# An antibody Fv against restriction endonuclease fold toxin 9

The surface this antibody covered on bacterial restriction endonuclease fold toxin 9 consisted mostly of strands, with helices and loops at the rim. It offered exposed tyrosines and aliphatic side chains for packing, an aspartate and a lysine for charge pairing, and backbone open to hydrogen bonding. Every structure and binding outcome here was a computer prediction, and none was measured.

Target sequence: MHKAYHAGKVGKEFRLLSGRRIDYLDMQNGIIYELKPNNPRAILQGQKQLQMYLQELQSPAMLQKYPQFKGIQWKTVLDTY

Starting antibody: VH: QVQLQESGPGLVKPSETLSLTCTVSGFSLKKLKDHWVRQAPGKGLEWLGVIVFNGNTYYNTPFTSRLTISVDTSKNQFSLKLSSVTAADTAVYYCARRDFMLSSHWGQGTLVTVSS VL: EIVLTQSPDFQSVTPKEKVTITCRASQSGLATLHWYQQKPDQSPKLLIKHADILESGIPSRFSGSGSGTDFTLTINSLEAEDAATYYCQQKLGVITTFGQGTKLEIK

Predicted complex (target, then binder):
Amino acid sequence: MHKAYHAGKVGKEFRLLSGRRIDYLDMQNGIIYELKPNNPRAILQGQKQLQMYLQELQSPAMLQKYPQFKGIQWKTVLDTY
Amino acid sequence: QVQLQESGPGLVKPSETLSLTCTVSGFSLKKLKDHWVRQAPGKGLEWLGVIVFNGNTYYNTPFTSRLTISVDTSKNQFSLKLSSVTAADTAVYYCARRDFMLSSHWGQGTLVTVSS
Amino acid sequence: EIVLTQSPDFQSVTPKEKVTITCRASQSGLATLHWYQQKPDQSPKLLIKHADILESGIPSRFSGSGSGTDFTLTINSLEAEDAATYYCQQKLGVITTFGQGTKLEIK
């Protein structure tokens, strides 16, 4: 949070402990963003990815490394193009 | 800080093409969406269309046959052309940029009048 | 075809009153409903994103709520500077739609 938190944290990729990357993580507002092509298959994939990210961000390992995530009520947002 | 500025003729004759350019300055995130929105005098906001960072364009249904949105990345500009205009196209035209889904940045708007 | 219907179209209000503006979407299931404020002769300004998240720099008297097809913008204690037209905006995929607007005037 602290390094990625600063002037550019909004809209910056965030790497989870599993090695997977969140397209954009807004830690200030508690928002997980994912960007997918506007077709049904990609949208379903994006929804599944958002749920996986949500679960990992709340995991004990993540909360141990990032205590500032405790109590955040994460919202997932899927954007399309 | 992102700033947008619309430019182009304020008066266009009926049946001609309305042409506007939006010049963008300041820092923007990648994966941008650049929009045109208009507002007829005393009326509400009307979305015209968008050009996406991959070059795809999407237009509001009433405008699909008359509207072209394009980008010139070397000048950090995007443009609107609306053909075959009538008095109904008289409006304030706004350009707007969305950095992903995070922020919305708007130009100040420019009035375009369609009149003989 | 996506339609956003706001209510009321117009309201004359006294400062310090609570004001409620509604937006009904013709389609459900999107997390991208937003609220904009437009003062006379100015560009629209984003107030609320994703139904209920206050944009940075917006006073806390503004709040948003709702889900599905029914959304509400609330001004808890109206100030004179809040006289403006308010628009809801829905984004479905790549298509954007605005509500018809709600004009608030100060008595």

Antibody residues are labelled heavy or light and numbered sequentially along each chain, without a standard antibody scheme. Each round was built on, and compared with, the best design up to that point, called the parent sequence.

## The heavy-chain loops and light CDR3

Round 1 combined heavy L29I and K31Y in CDR-H1, where Leu29 grazed target Val10 and Lys31 lay against target Leu35. On this prediction, the pair made binding no different, and it was not kept. The antibody shifted, leaving heavy Ile29 without a steady partner and heavy Tyr31 just brushing target Tyr5. New packing of heavy Val52 against target Tyr81 may have offset the lost contact.

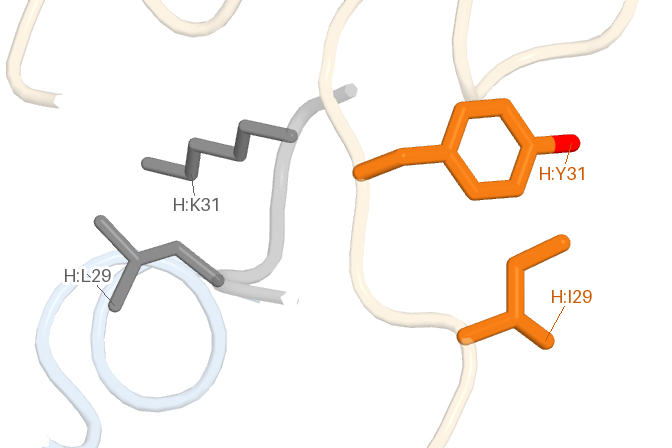
Heavy K31Y and L29I are shown with the old binder laid onto the new pose, old side chains gray and new ones orange, while target residues, blue in other close-ups, are too distant to appear. Each close-up shows one of several predicted models, with close polar atoms joined by dashes; the text counts only contacts that most of the models share.

Round 2 made heavy Y58P in CDR-H2, replacing a ring that rested on target Tyr81. Upon this replacement, the modelled complex formed about as readily. The proline made no lasting contact, but the pose moved and light Lys91 gained a hydrogen bond to the backbone of target Thr80, possibly in compensation.

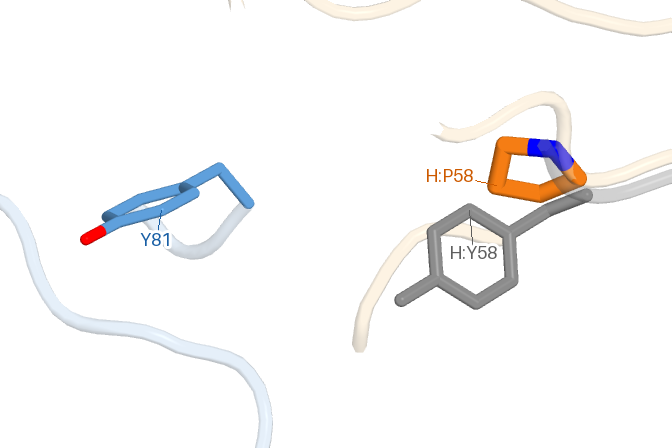
Heavy Y58P is shown with target Tyr81.

Round 3 paired heavy N54W in CDR-H2 with heavy M101Y in CDR-H3. The asparagine had skimmed target Tyr81, and the methionine had packed against target Tyr33. The pair was predicted to be a setback. Heavy Trp54 settled on target Tyr81 and heavy Tyr101 on target Tyr24 and Tyr33, but the pose shifted and heavy Phe53 left target Leu35. The added bulk may have disturbed the fit, though neither replacement was tested alone.

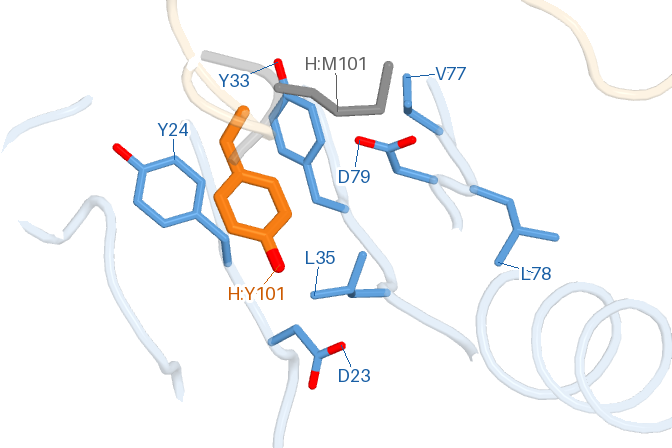
Heavy M101Y is shown among target residues including Tyr24, Tyr33 and Leu35.

Round 4 introduced light V94N in CDR-L3, where the valine leaned on target Tyr81. With it in place, the antibody was predicted to outbind the parent sequence, and it became the new parent. In a shifted pose, light Asn94 hydrogen-bonded to target Thr80, light Gly93 gave up its backbone bond to that residue, and heavy Val52 met target Tyr81. An amide probably suited the polar threonine, while the heavy chain still covered the tyrosine.

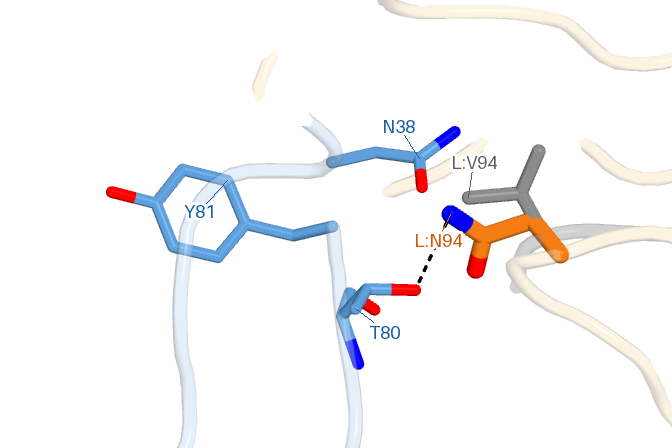
Light V94N is shown with target Asn38, Thr80 and Tyr81.

## The CDR1 loops and heavy CDR3

Round 5 tried heavy L29E, at a leucine that by then had no regular target contact. In the computed evaluation, it neither helped nor hurt binding. The glutamate formed a salt bridge with target Lys12, while light His50 lost its hydrogen bond to target Tyr33. A peripheral ion pair may only have repaid the cost of taking its charges out of water.

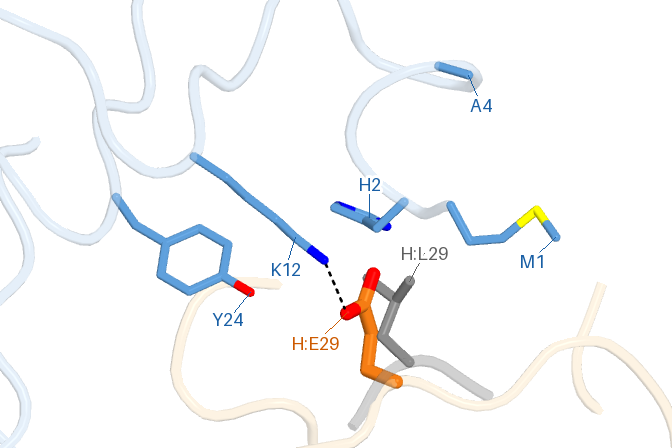
Heavy L29E is shown with target Lys12 and nearby Met1, His2, Ala4 and Tyr24.

Round 6 made heavy M101I. The methionine lay against target Val10, Gly11, Tyr24 and Tyr33, and its backbone hydrogen-bonded to that last residue. The prediction left binding essentially unchanged. Isoleucine kept only the packing against the tyrosines, suggesting that methionine's longer reach added little.

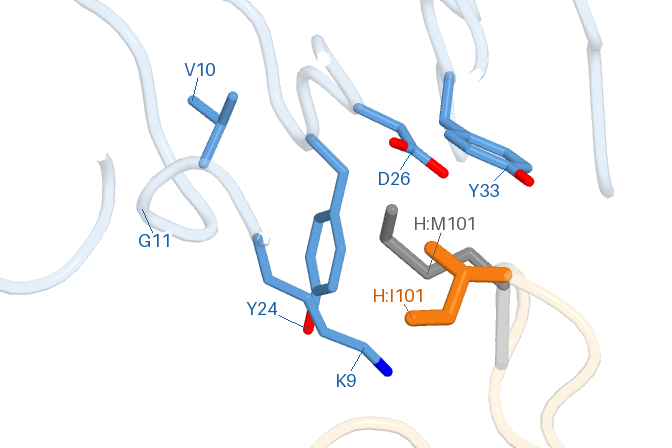
Heavy M101I is shown with target residues including Val10, Gly11, Tyr24 and Tyr33.

Round 7 combined heavy F27M with light L30F in CDR-L1. Heavy Phe27 had only glancing contact with target Met1, as did light Leu30 with target Ile43, Gln47 and Leu78. After these replacements, the complex was expected to form as readily as before. Heavy Met27 found no steady partner, light Phe30 packed against target Ile43, and heavy Met101 reached target Asp26. These gains were perhaps too peripheral to matter.

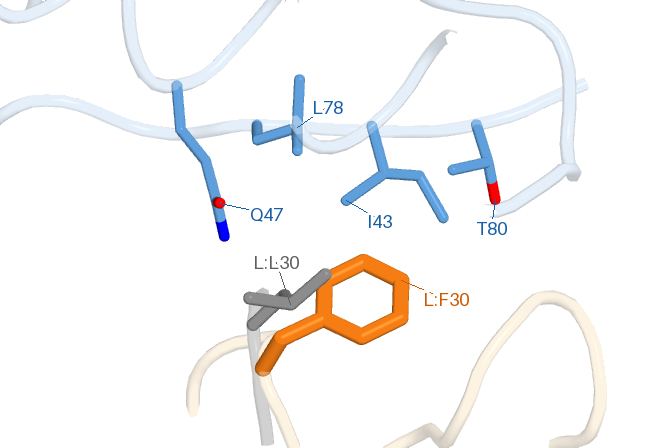
Light L30F is shown with target Ile43, Gln47, Leu78 and Thr80.

Round 8 tested heavy F100I in CDR-H3, whose ring sat among target Tyr24, Tyr33, Glu34, Leu35 and Asp79. As modelled, this was likely a wash. Isoleucine retained all of those partners but Glu34, and heavy Met101 traded target Tyr24 for Asp26. A branched hydrocarbon apparently served this patch about as well as a phenyl ring.

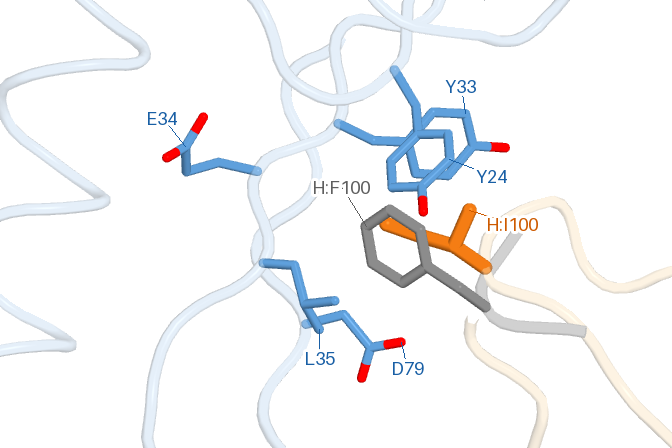
Heavy F100I is shown with target Tyr24, Tyr33, Glu34, Leu35 and Asp79.

## Around target Asp79 and Lys75

Round 9 made heavy K33V in CDR-H1, on a parent sequence that still carried only light V94N. The lysine formed a salt bridge with target Asp79 and a hydrogen bond to the backbone of target Thr80. With valine in place, the antibody was predicted to underperform the parent by a wide margin.

The valine held no stable contact, and the pose moved. Heavy Phe100 came off target Tyr33, light His50 stopped packing against target Lys75, and light Asn94 lost its bond to target Thr80, although light Lys91 picked up that residue's backbone. The long, charged side chain had probably anchored the surrounding interface in a way that a short, nonpolar one could not.

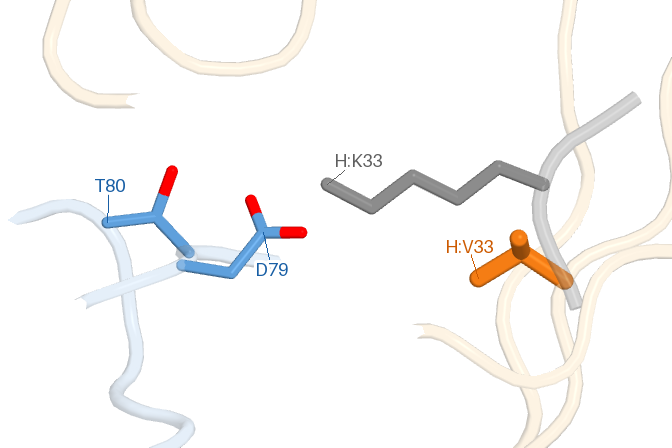
Heavy K33V is shown with target Asp79 and Thr80.

Round 10 joined heavy F100Y, in the patch around target Tyr33 and Leu35, with light D52Y in CDR-L2, where the aspartate was salt-bridged to target Lys75. On evaluation, the pair hurt predicted binding. Heavy Tyr100 kept only target Tyr24 and Tyr33, and light Tyr52 merely packed against target Lys75. Light His50 lost its bond to target Tyr33, and light Ile53 left target Lys75. Either the missing charge pair or a hydroxyl in a largely hydrophobic patch could have been responsible.

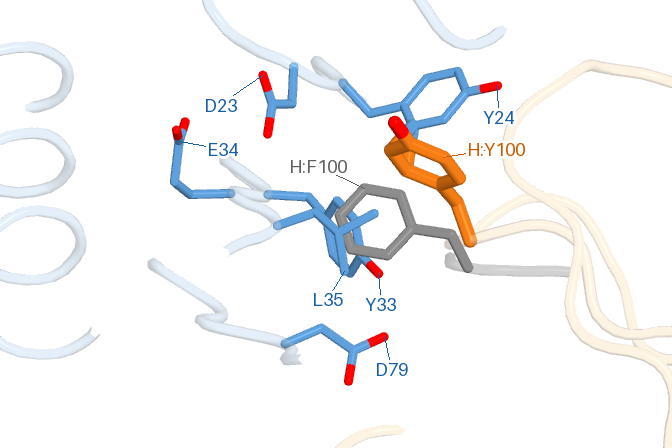
Heavy F100Y is shown with target residues including Tyr24, Tyr33, Leu35 and Asp79.

Round 11 combined light K49E in the framework with light I53L in CDR-L2. The lysine had grazed target Asn29, while the isoleucine fitted against target Asn29, Ile31 and Lys75. On this prediction, the pair made binding weaker. Light Glu49 and Glu55 formed salt bridges with target Lys9, and heavy Lys31 bonded to target Tyr24. However, light Leu53 kept only target Asn29, and light His50 lost its bond to target Tyr33. The new polar contacts may not have repaid the lost packing, but the replacements were not separated.

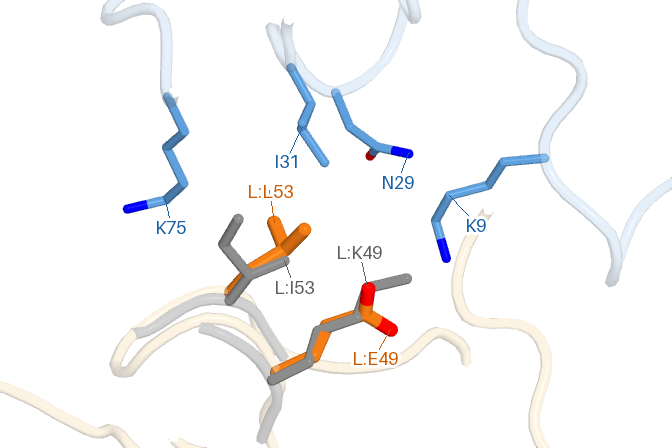
Light I53L and K49E are shown with target Lys9, Asn29, Ile31 and Lys75.

Round 12 paired heavy K33L with heavy L102Y in CDR-H3. The lysine held target Asp79 and Thr80, and the original leucine rested on target Val10. Upon these replacements, the modelled complex formed less readily. Heavy Leu33 met target Tyr5, and heavy Tyr102 only skimmed target Tyr33. In the altered pose, heavy Asp99 and Phe100 engaged target Lys9, while heavy-chain contacts with target Leu35 and Tyr81 fell away. As in round 9, removing the lysine plausibly let the antibody slide, though the tyrosine may have contributed.

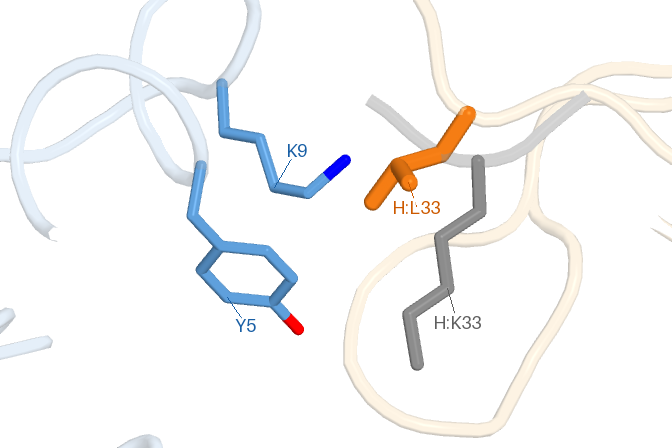
Heavy K33L is shown with target Tyr5 and Lys9, the old binder laid onto the new pose.

Round 13 made light A31F in CDR-L1 and light K91H in CDR-L3. The alanine had no steady contact, whereas the lysine was salt-bridged to target Asp79. The pair was predicted to be an improvement and joined light V94N in the parent sequence.

Neither new side chain touched the target consistently. Light Asn94 gained a hydrogen bond to the backbone of target Thr80, and heavy Met101 stopped packing against target Tyr24 and Tyr33. The benefit may have come indirectly, through loop shape, but the contacts did not settle this or single out either replacement.

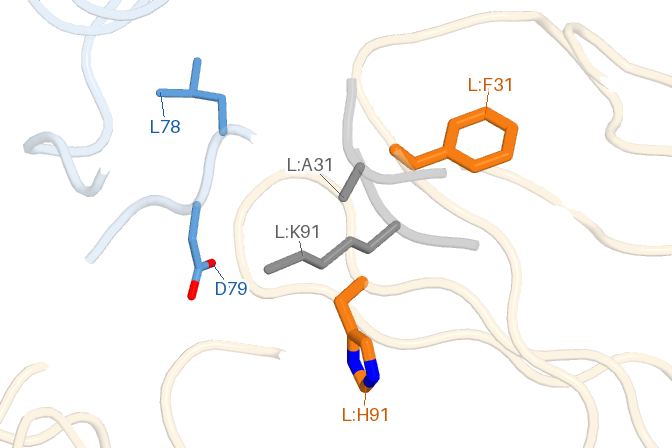
Light K91H and A31F are shown with target Leu78 and Asp79.

## Around target Val77 and the heavy-chain rim

Round 14 tried light T32N in CDR-L1, where the threonine lightly touched target Val77. With asparagine there, the antibody was expected to fall short of the parent sequence. The new side chain only brushed target Val77 and Leu78. Heavy Leu29 reached target Val10 and heavy Met101 returned to target Tyr24 and Tyr33, but heavy Val52 left target Tyr81, light Leu30 left target Gln47, and light Asn94 lost its bond to the target backbone. The cost therefore seemed indirect.

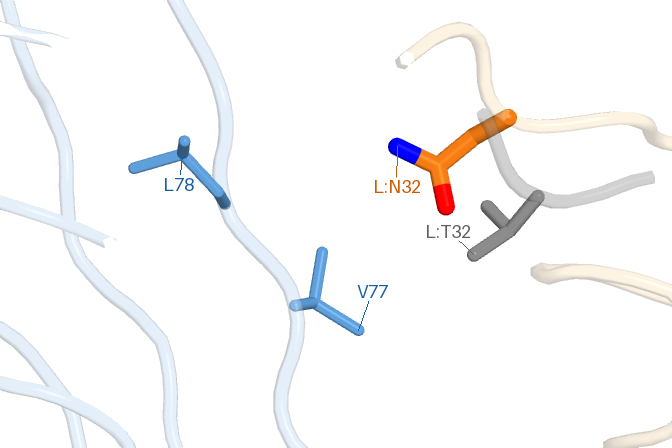
Light T32N is shown with target Val77 and Leu78.

Round 15 repeated heavy L29E on the updated parent, where the leucine again lacked a stable partner. It neither helped nor hurt computed binding. The salt bridge to target Lys12 reappeared and light Thr32 packed against target Val77, while light Asn94 lost its bond to the target backbone. Once more, an ion pair at the rim seemed to offer no net gain.

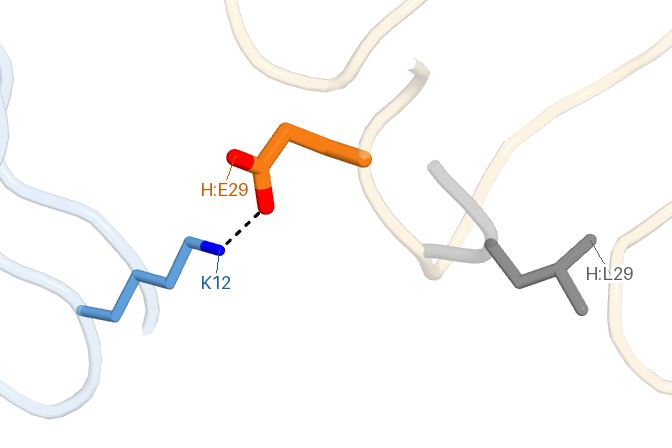
Heavy L29E is shown with target Lys12, the old binder laid onto the new pose.

Round 16 made light T32S, removing a methyl group from the threonine that grazed target Val77. The prediction was for weaker binding. Serine still grazed that valine and heavy Met101 regained target Tyr24 and Tyr33, but backbone-mediated bonds from light His50 to target Lys75 and from light Asn94 to target Thr80 disappeared. Since both serine and asparagine lack threonine's beta branch, that shape may have helped position the neighbouring loops.

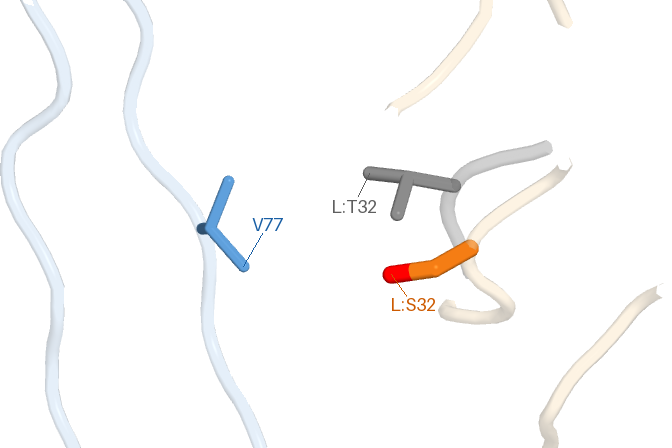
Light T32S is shown with target Val77.

Round 17 introduced light H50W in CDR-L2. The histidine hydrogen-bonded to target Tyr33, bonded through its backbone to target Lys75, and packed against target Lys75 and Val77. With tryptophan, the complex was predicted to form less readily. The larger ring lay against target Ile31, Lys75 and Val77 without those hydrogen bonds. The pose shifted, light Leu30 left target Gln47, and light Asn94 no longer bonded to target Thr80. The indole was probably too bulky to preserve the polar fit.

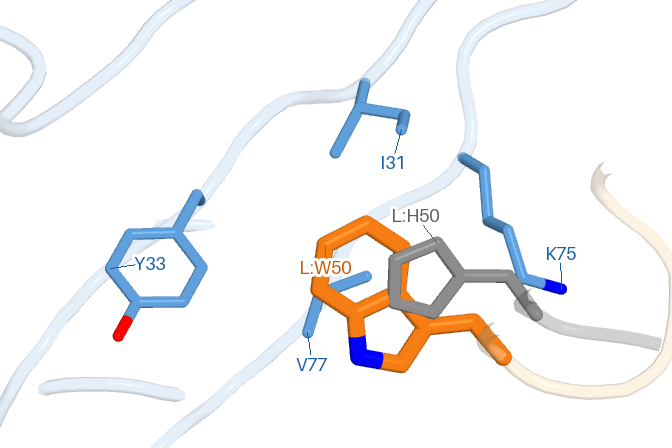
Light H50W is shown with target Ile31, Tyr33, Lys75 and Val77.

## The interface as a whole

The best design came from round 13 and carried light A31F, K91H and V94N, with the heavy chain unchanged. Its predicted binding was far better than that of the starting antibody, though confidence in the modelled interface was only moderate.

Final antibody: VH: QVQLQESGPGLVKPSETLSLTCTVSGFSLKKLKDHWVRQAPGKGLEWLGVIVFNGNTYYNTPFTSRLTISVDTSKNQFSLKLSSVTAADTAVYYCARRDFMLSSHWGQGTLVTVSS VL: EIVLTQSPDFQSVTPKEKVTITCRASQSGLFTLHWYQQKPDQSPKLLIKHADILESGIPSRFSGSGSGTDFTLTINSLEAEDAATYYCQQHLGNITTFGQGTKLEIK

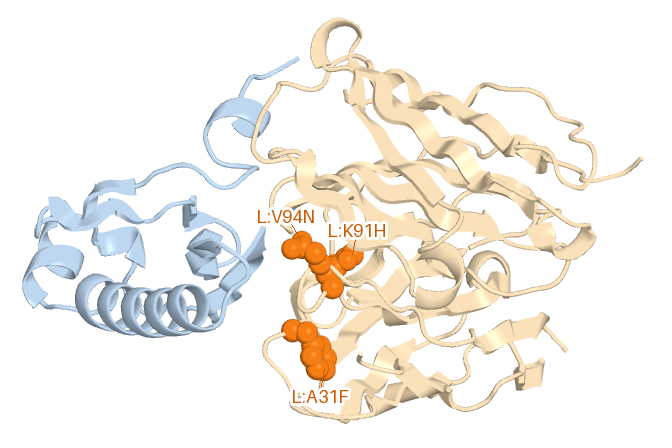
The whole final complex is shown with the target pale blue, the antibody pale orange and the side chains that differ from the start as orange spheres.

The predictions most clearly favored a lysine at heavy 33, facing target Asp79 and the Thr80 backbone, supported by an asparagine at light 94 bonding to the same threonine. They favored hydrophobic cover over target Tyr24, Tyr33 and Leu35, with phenylalanine or isoleucine serving at heavy 100 and methionine or isoleucine beside it at heavy 101. Heavy Val52 and Phe53 covered target Tyr81, though neither was varied.

Around target Lys75 and Val77, the predictions preferred a compact, hydrogen-bonding histidine at light 50 and a branched threonine at light 32. An aspartate at light 52 and an isoleucine at light 53 also looked worth keeping, on the evidence of paired replacements only, and light Phe31 and His91 were favored as a pair.

The changes to avoid, by these predictions, were an aliphatic residue at heavy 33, tryptophan at light 50, serine or asparagine at light 32, and large aromatics at heavy 54 and 101 together. Extra salt bridges to target Lys9 or Lys12 never came with a predicted gain.